Substitutions in a nanobody designed against a Rhodococcus Imm50 family immunity protein

Target sequence: MSWMDVLLDNRALRAVFGEVDPSLDDVDIHEVRLERDGGSLFLRLDLAEFPAVPPKKWVAQEANTVQIELELSSIHSLSIEGWGTERGARLGIQRNSNGLIELTCLNVPTITATGEWLSLRMMRAHKSLAR

Starting nanobody (VHH, 125 residues): QVQLQESGGGLVQAGGSLRLSCAASGHTGIILAMGWFRQAPGKEREFVGAISWSDGRTSYADSVKDRFTISRDNAKNTVYLEMNNLKPEDTAVYYCAALVATSEDDGGFKSSMYWGQGTQVTVSS

Structure prediction before any mutation:
Amino acid sequence: MSWMDVLLDNRALRAVFGEVDPSLDDVDIHEVRLERDGGSLFLRLDLAEFPAVPPKKWVAQEANTVQIELELSSIHSLSIEGWGTERGARLGIQRNSNGLIELTCLNVPTITATGEWLSLRMMRAHKSLAR
Amino acid sequence: QVQLQESGGGLVQAGGSLRLSCAASGHTGIILAMGWFRQAPGKEREFVGAISWSDGRTSYADSVKDRFTISRDNAKNTVYLEMNNLKPEDTAVYYCAALVATSEDDGGFKSSMYWGQGTQVTVSS
């Protein structure tokens, strides 16, 4: 079961990555944002992988990194511990036995959250000089 | 811009039923999902339920599961909320919400949440 099957709609990611599921084992989390209205957790992060056949506009930009923003909506539980400048978080996303979506992040930050819906809110590419 | 128009609210006795509808209009993007939230006086807005636009999968808050049913009519861009066995604690303003996606000029993707004006549901004991 791919984490992408948990998304409300994964067509934008599939259009870019095809049948390859980008790994969440080494992502760079840039922002953790909580919104009170609707009870949402937002994560903006860089994926470790770049698509093999990228969109033409990304090639024209000389992009090498895909950034996404995920929203976990209608939060039932949330724990966040630690924050810093370390890179390389391991993010886990799955549906639990109660039908809720569990989102976990290991290392820094440490995140444990459950919610009703997981959606892709933004996807774009950029050129990261650290690569 | 997407505009959402709710209808069907009103006063009902406990144990009764109501059907809400919400039509989306406007010339923007692709609807990814539509759903319902509610807000009782003095409380935060809370999730009621939602339906995926592509495959019709539904999810409901525990407090309404088995009593409320969400359905959709893709041709009319309309979501429905059928509320059965209503209880006084279901009294609230019910808001329609839609998650709508657009492609970006840079080859990217963005989705935005849109909200209706709300419709009052009052359940008397």

The site on this immunity protein spans strand residues from Glu116 to Met123, the neighbouring Glu71 and Arg95, helical patches around Ala12 and Lys57, and loops carrying Leu8, Asp9, Arg36 and Asp37. In the starting design, CDR3 runs along target Leu120 to Met123, CDR2 and framework Phe47 meet target Trp117, and CDR1 rests on target Leu8 and Asp9. Framework Glu44 and Arg45 form salt bridges with target Arg36 and Asp37, respectively. Numbering is sequential along each chain and follows no antibody scheme.

All structures are computer models, and every effect on binding is predicted from them rather than measured. Each mutant is made from, and compared with, the incumbent, meaning the best design up to that point. Substitutions are always in the nanobody.

1. Asp106Asn and Ser111Asn are combined in CDR3, and the predicted effect is strongly negative. In the incumbent, the backbone of Asp106 hydrogen-bonds to target Gln61, while Ser111 pairs backbone to backbone with target Arg121 and makes further hydrogen bonds to that residue and the Leu120 backbone. The mutant cannot be placed reliably, so its contacts are unknown. Asparagine may be too large for the close approach that serine allows, although the two substitutions cannot be separated.

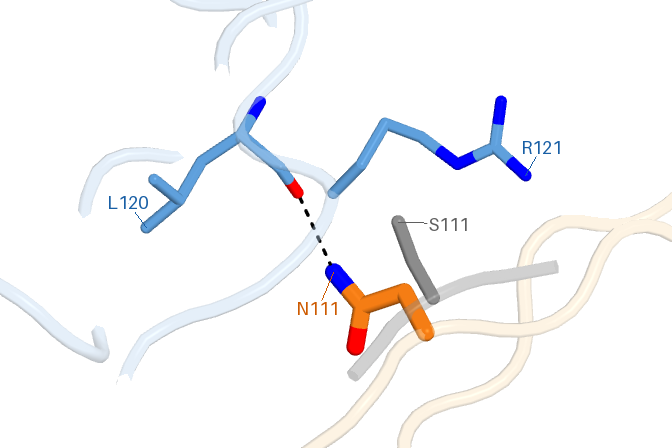
Ser111Asn beside target Leu120 and Arg121, with the old side chain in gray, the new one in orange and target residues in blue. Only one of the repeated predictions is pictured each time, with dashes for its possible hydrogen bonds; the text goes by what most predictions agree on, which may be fewer bonds.

2. The mutant carrying Thr58Gly (CDR2) and Phe109Leu (CDR3) scores below the incumbent. Phe109 lies against target Ala12 and Leu120 through Met123. Leucine keeps Ala12, Leu120 and the backbone pairing with Met123, but no longer packs against the rest, which suggests that a flat ring covers this largely nonpolar patch better. Gly58 gives up a faint contact with target Trp117 and may add flexibility. Elsewhere, Ser111 gains packing on target Arg121, while Glu44 and Phe47 lose theirs on target Arg36 and Glu116.

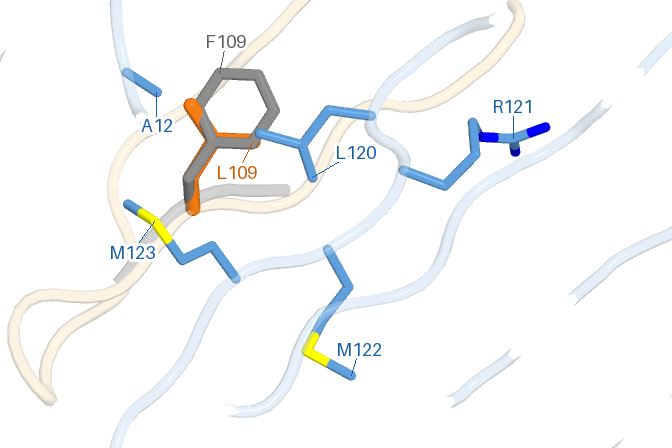
Phe109Leu among target Ala12, Leu120, Arg121, Met122 and Met123.

3. With Ala50Trp (CDR2) and Phe109Tyr (CDR3), the modelled interaction is essentially unchanged, and the incumbent stays. Trp50 packs on target Trp117 as alanine does, finding no new partner for its extra bulk. Tyr109 retains target Ala12, Leu120 and Met123, including the backbone pairing, but not Arg121 or Met122. Both larger rings seem tolerated, unless opposing effects cancel.

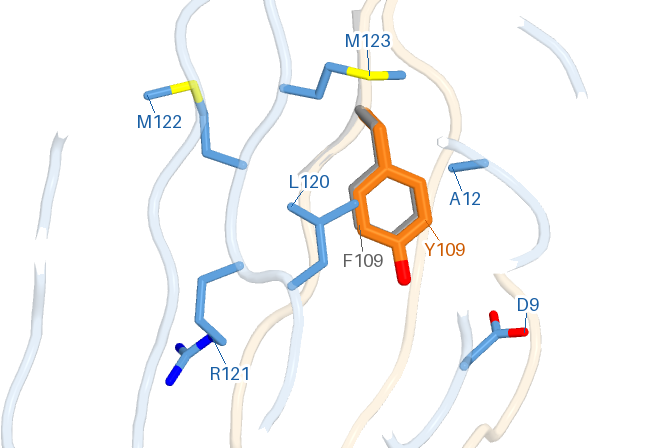
Phe109Tyr with target Asp9, Ala12 and Leu120 to Met123.

4. Leu32Phe (CDR1), Arg57Val (CDR2), and Leu99Gly with Ser111Gly (CDR3) together underperform badly in silico. Before substitution, Leu32 packs on target Asp9, Leu99 packs on target Arg121, and Arg57 sits near the like-charged target Arg95. No dependable model of the new complex emerges. Valine would relieve that repulsion, but the glycines remove side chains that hold Arg121 and may loosen CDR3. The loss cannot be assigned to any one change.

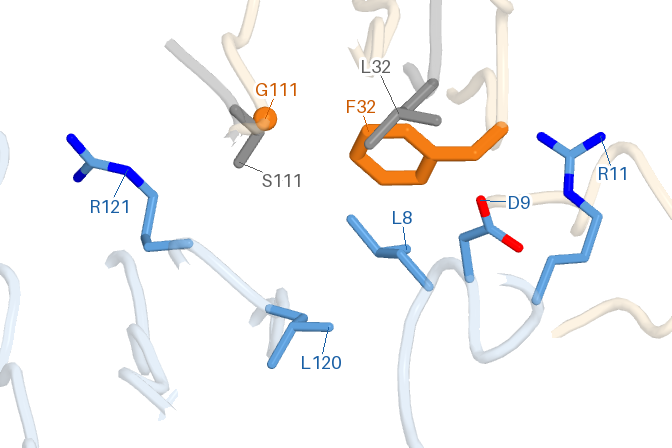
Ser111Gly and Leu32Phe, shown with target Leu8, Asp9, Arg11, Leu120 and Arg121.

5. Ser52Asn (CDR2) with Asp105Leu (CDR3) scores far below the incumbent. Ser52 only grazes target Leu8 and Trp117, whereas asparagine hydrogen-bonds to the Leu8 backbone. Leu105 makes no stable contact, forfeiting the backbone hydrogen bond from Asp105 to target Lys57 and removing a negative charge near that lysine. The Ser59 bond to target Glu116 and the Glu44 packing on target Arg36 also disappear, as does the close approach of Arg57 to target Arg95. A new hydrogen bond evidently does not guarantee a better prediction.

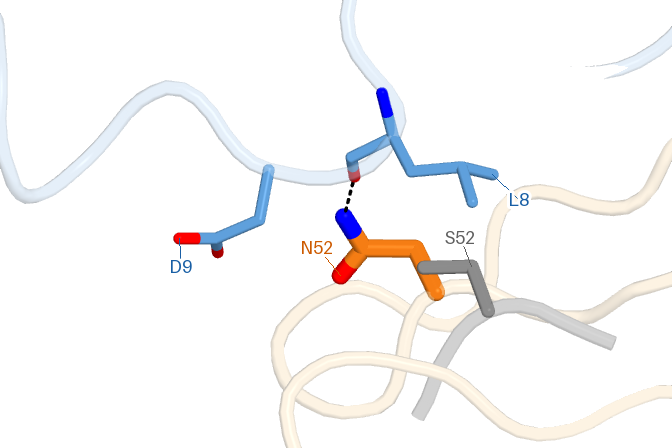
Ser52Asn next to target Leu8 and Asp9.

6. For Asp106Leu and Ser111Asp, both in CDR3, the modelled interaction gets much weaker. The original residues bond to target Gln61 and to target Leu120 and Arg121, respectively, but the mutant has no trustworthy placement. Aspartate might seem a natural partner for Arg121. However, it lacks the hydroxyl with which serine can donate a hydrogen bond to the target backbone, and its charge would be costly to bury. Leu106 may also contribute.

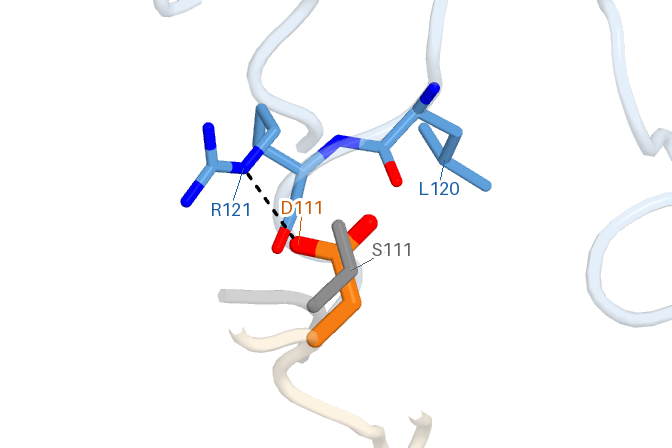
Ser111Asp alongside target Leu120 and Arg121.

7. Ser59Ala (CDR2) and Met113Leu (CDR3) have a neutral predicted effect and are not retained. Alanine loses the serine's hydrogen bond to target Glu116 but still packs on Trp117, so that bond appears dispensable. Leu113, like methionine, merely brushes target Arg121; exchanging these nonpolar side chains seems to alter little.

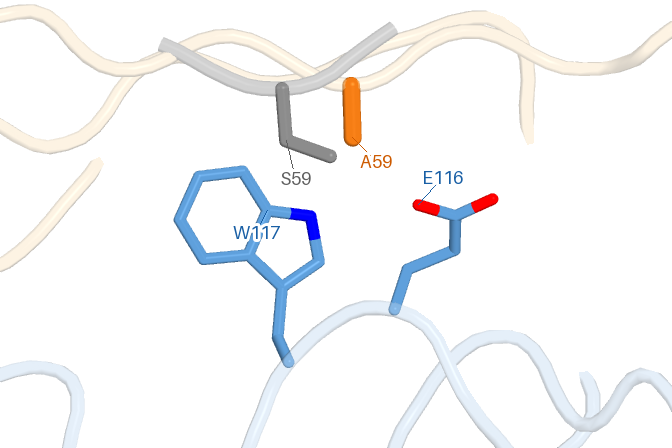
Ser59Ala near target Glu116 and Trp117.

8. Ile51Leu and Ser52Thr in CDR2 accompany Asp106Asn and Gly107Ser in CDR3, and this mutant underperforms in silico. Both CDR2 positions lose marginal contact with target Trp117. Asn106 loses the bond to target Gln61 and only skims the surface around Ala12, Val16 and Trp58. Ser107 packs on target Pro55, Lys57 and Trp58 and bonds to Trp58 through its backbone, where glycine hardly makes contact. The nanobody also shifts, losing the Arg45 salt bridge to target Asp37 and the Glu44 packing on Arg36, though Arg57 moves away from target Arg95. The local gains may therefore come at the framework's expense.

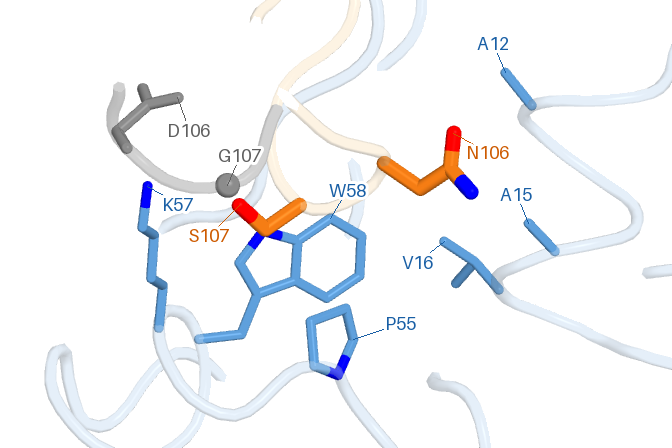
Asp106Asn and Gly107Ser with target Ala12, Ala15, Val16, Pro55, Lys57 and Trp58, the old binder being overlaid on the new pose.

9. Pairing Ala33Asp (CDR1) with Ser111Tyr (CDR3) has a large negative predicted effect. Ala33 normally packs on target Leu8, an unsuitable neighbour for a carboxylate, and tyrosine is probably too bulky for the place of Ser111 against target Leu120 and Arg121. Both explanations are inferences, since the mutant's position on the target is unresolved. Asparagine, glycine, aspartate and tyrosine at 111 all accompany this result, pointing to a need for serine, though none is tested alone.

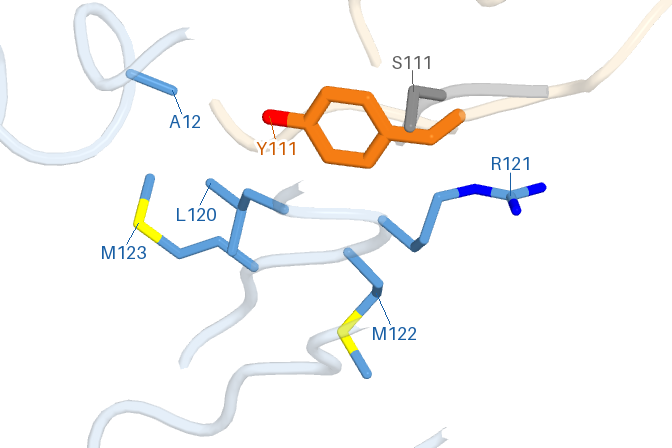
Ser111Tyr, with the mutant superimposed on the earlier design's pose, among target Ala12 and Leu120 to Met123.

10. The CDR3 mutant Lys110Glu with Ser112Glu scores above the incumbent and replaces it. Before and after, position 110 lightly touches target Arg121 and Met122, and position 112 lightly touches Arg121. No salt bridge appears, so direct contacts do not explain the gain; a more negative loop plausibly suits the nearby arginine. Asp106 now packs on target Lys57 and bonds to its backbone, and framework Phe37 meets target Gly38. The Asp105 bond to Lys57, the Asp106 bond to Gln61 and the Phe109 packing on Met122 are lost.

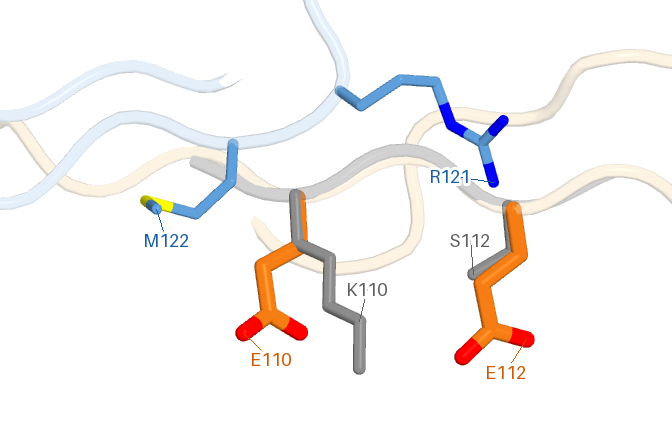
Lys110Glu and Ser112Glu by target Arg121 and Met122.

11. With Ser59Asp (CDR2) and Phe109Tyr (CDR3), the modelled interaction gets weaker. Asp59 forms a salt bridge with target Arg95 but gives up the serine's hydrogen bonds to Glu116 and Trp117 and its packing on Trp117. Tyr109 keeps the phenylalanine's contacts and adds packing on target Met122 and Met123, while Asp106 trades its bond to the target Lys57 backbone for one to Trp58. Since mutants 3 and 7 tolerate Tyr109 and Ala59, the likelier liability is the aspartate, which abandons Trp117 and brings negative charge near Glu116.

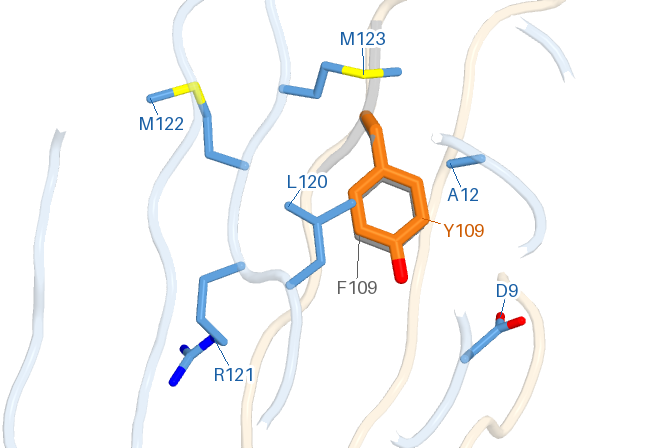
Phe109Tyr in the setting of target Asp9, Ala12 and Leu120 to Met123.

12. Gly107Ala and Phe109Trp, both in CDR3, leave the mutant scoring far below the incumbent. Ala107 packs on target Lys57 and makes a backbone hydrogen bond to Trp58, replacing the glycine's glancing contacts. Trp109 keeps target Ala12, Leu120 and the backbone pairing, exchanging packing on Arg121 for Met122 and Met123. These contacts do not account for so large a drop. The loop may need the backbone freedom of glycine, or the indole may crowd the site.

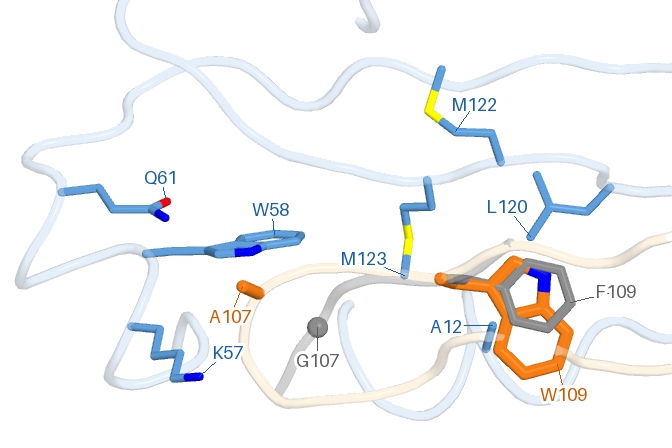
Gly107Ala and Phe109Trp with target Ala12, Lys57, Trp58, Gln61, Leu120, Met122 and Met123.

13. Ser54Gly (CDR2) with Met113Arg (CDR3) outperforms the incumbent in silico, and both are carried forward. Gly54 loses only a faint contact with target Arg11. Arg113 forms a salt bridge with target Glu71, whereas methionine just skirts Arg121. This charge pair is the more plausible source of the gain, consistent with the neutral result for Leu113, although an effect of the glycine is not excluded.

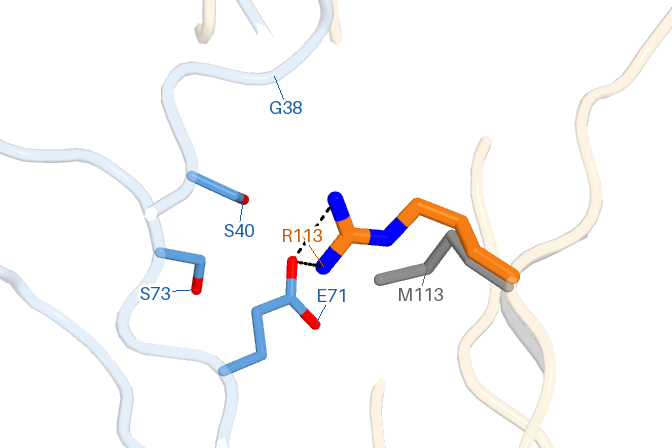
Met113Arg with target Gly38, Ser40, Glu71 and Ser73.

14. The adjacent CDR3 substitutions Gly107Met and Gly108Val have a strongly negative predicted effect. Both glycines sit lightly against target Trp58 and Met123. Met107 packs on target Lys57 and bonds to Trp58 through its backbone, and Val108 only grazes Met123 and Arg124. Phe109 gains packing on target Met123, but Asp106 loses its packing and hydrogen bond at Lys57. Serine, alanine and methionine at 107 all add similar contacts in lower-scoring mutants, suggesting that glycine matters for the shape of the loop.

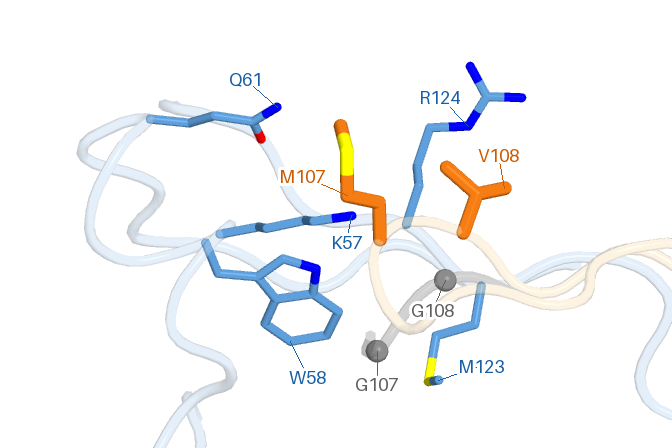
Gly107Met and Gly108Val near target Lys57, Trp58, Gln61, Met123 and Arg124, with the old binder superimposed on the new pose.

15. Asp55Gly (CDR2) joins Ala101Val, Thr102Glu and Phe109Tyr (CDR3), and the modelled interaction gets stronger, making this mutant the incumbent. Positions 55 and 102 have no consistent target contact before or after, while Val101 begins to touch target Asp9 and Arg11. Tyr109 keeps target Ala12, Leu120 and the Met123 backbone pairing, loses packing on Arg121, and hydrogen-bonds to Asp9, presumably through its hydroxyl. New salt bridges link Glu104 to target Arg11 and Glu112 to target Arg121. Tyr109 also occurs in a neutral and a lower-scoring mutant, neither with the Asp9 bond, so any benefit probably depends on its context.

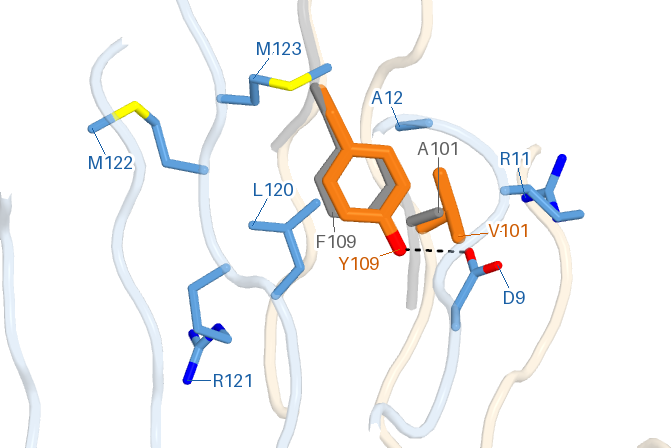
Phe109Tyr and Ala101Val with target Asp9, Arg11, Ala12 and Leu120 to Met123.

Mutant 15 is the best design overall and scores far above the start, with a confidently modelled interface. It carries Ser54Gly, Asp55Gly, Ala101Val, Thr102Glu, Phe109Tyr, Lys110Glu, Ser112Glu and Met113Arg.

Final sequence: QVQLQESGGGLVQAGGSLRLSCAASGHTGIILAMGWFRQAPGKEREFVGAISWGGGRTSYADSVKDRFTISRDNAKNTVYLEMNNLKPEDTAVYYCAALVVESEDDGGYESERYWGQGTQVTVSS

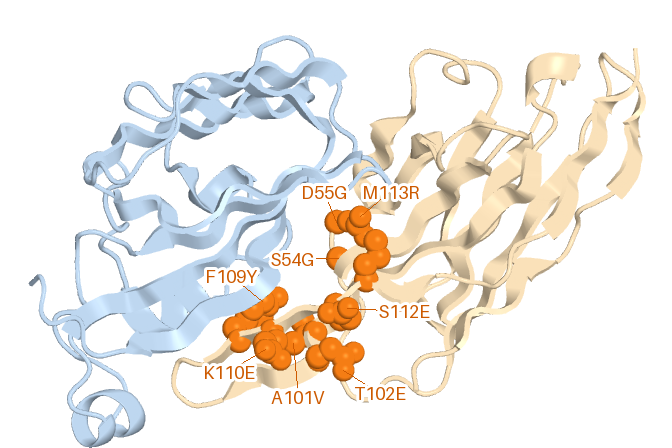
The whole final complex, with the target in pale blue, the nanobody in pale orange and side chains that differ from the start as orange spheres.

For this target, the predictions favor a CDR3 that pairs with the backbone at target Arg121 and Met123, using serine at nanobody position 111 and phenylalanine or tyrosine at 109 to cover target Ala12 and Leu120. Glycines at 107 and 108 appear to support this arrangement. Around it, the models favor complementary charges: nanobody Glu104, Asp105 and Glu112 facing target Arg11, Lys57 and Arg121, Arg113 reaching target Glu71, and framework Glu44 and Arg45 meeting target Arg36 and Asp37. Nanobody Phe47, Ala50, Ser52 and Ser59 supply uncharged packing on target Trp117, as Leu32 and Ala33 do on Leu8 and Leu99 does on Arg121.

The predictions argue against replacing Ser111, adding side chains at 107 or 108, using leucine or tryptophan at 109, placing aspartate at 33 or 59, and making 105 or 106 hydrophobic. Because every mutant combines substitutions, these preferences are inferred from groups of changes, and whether any design binds remains to be tested.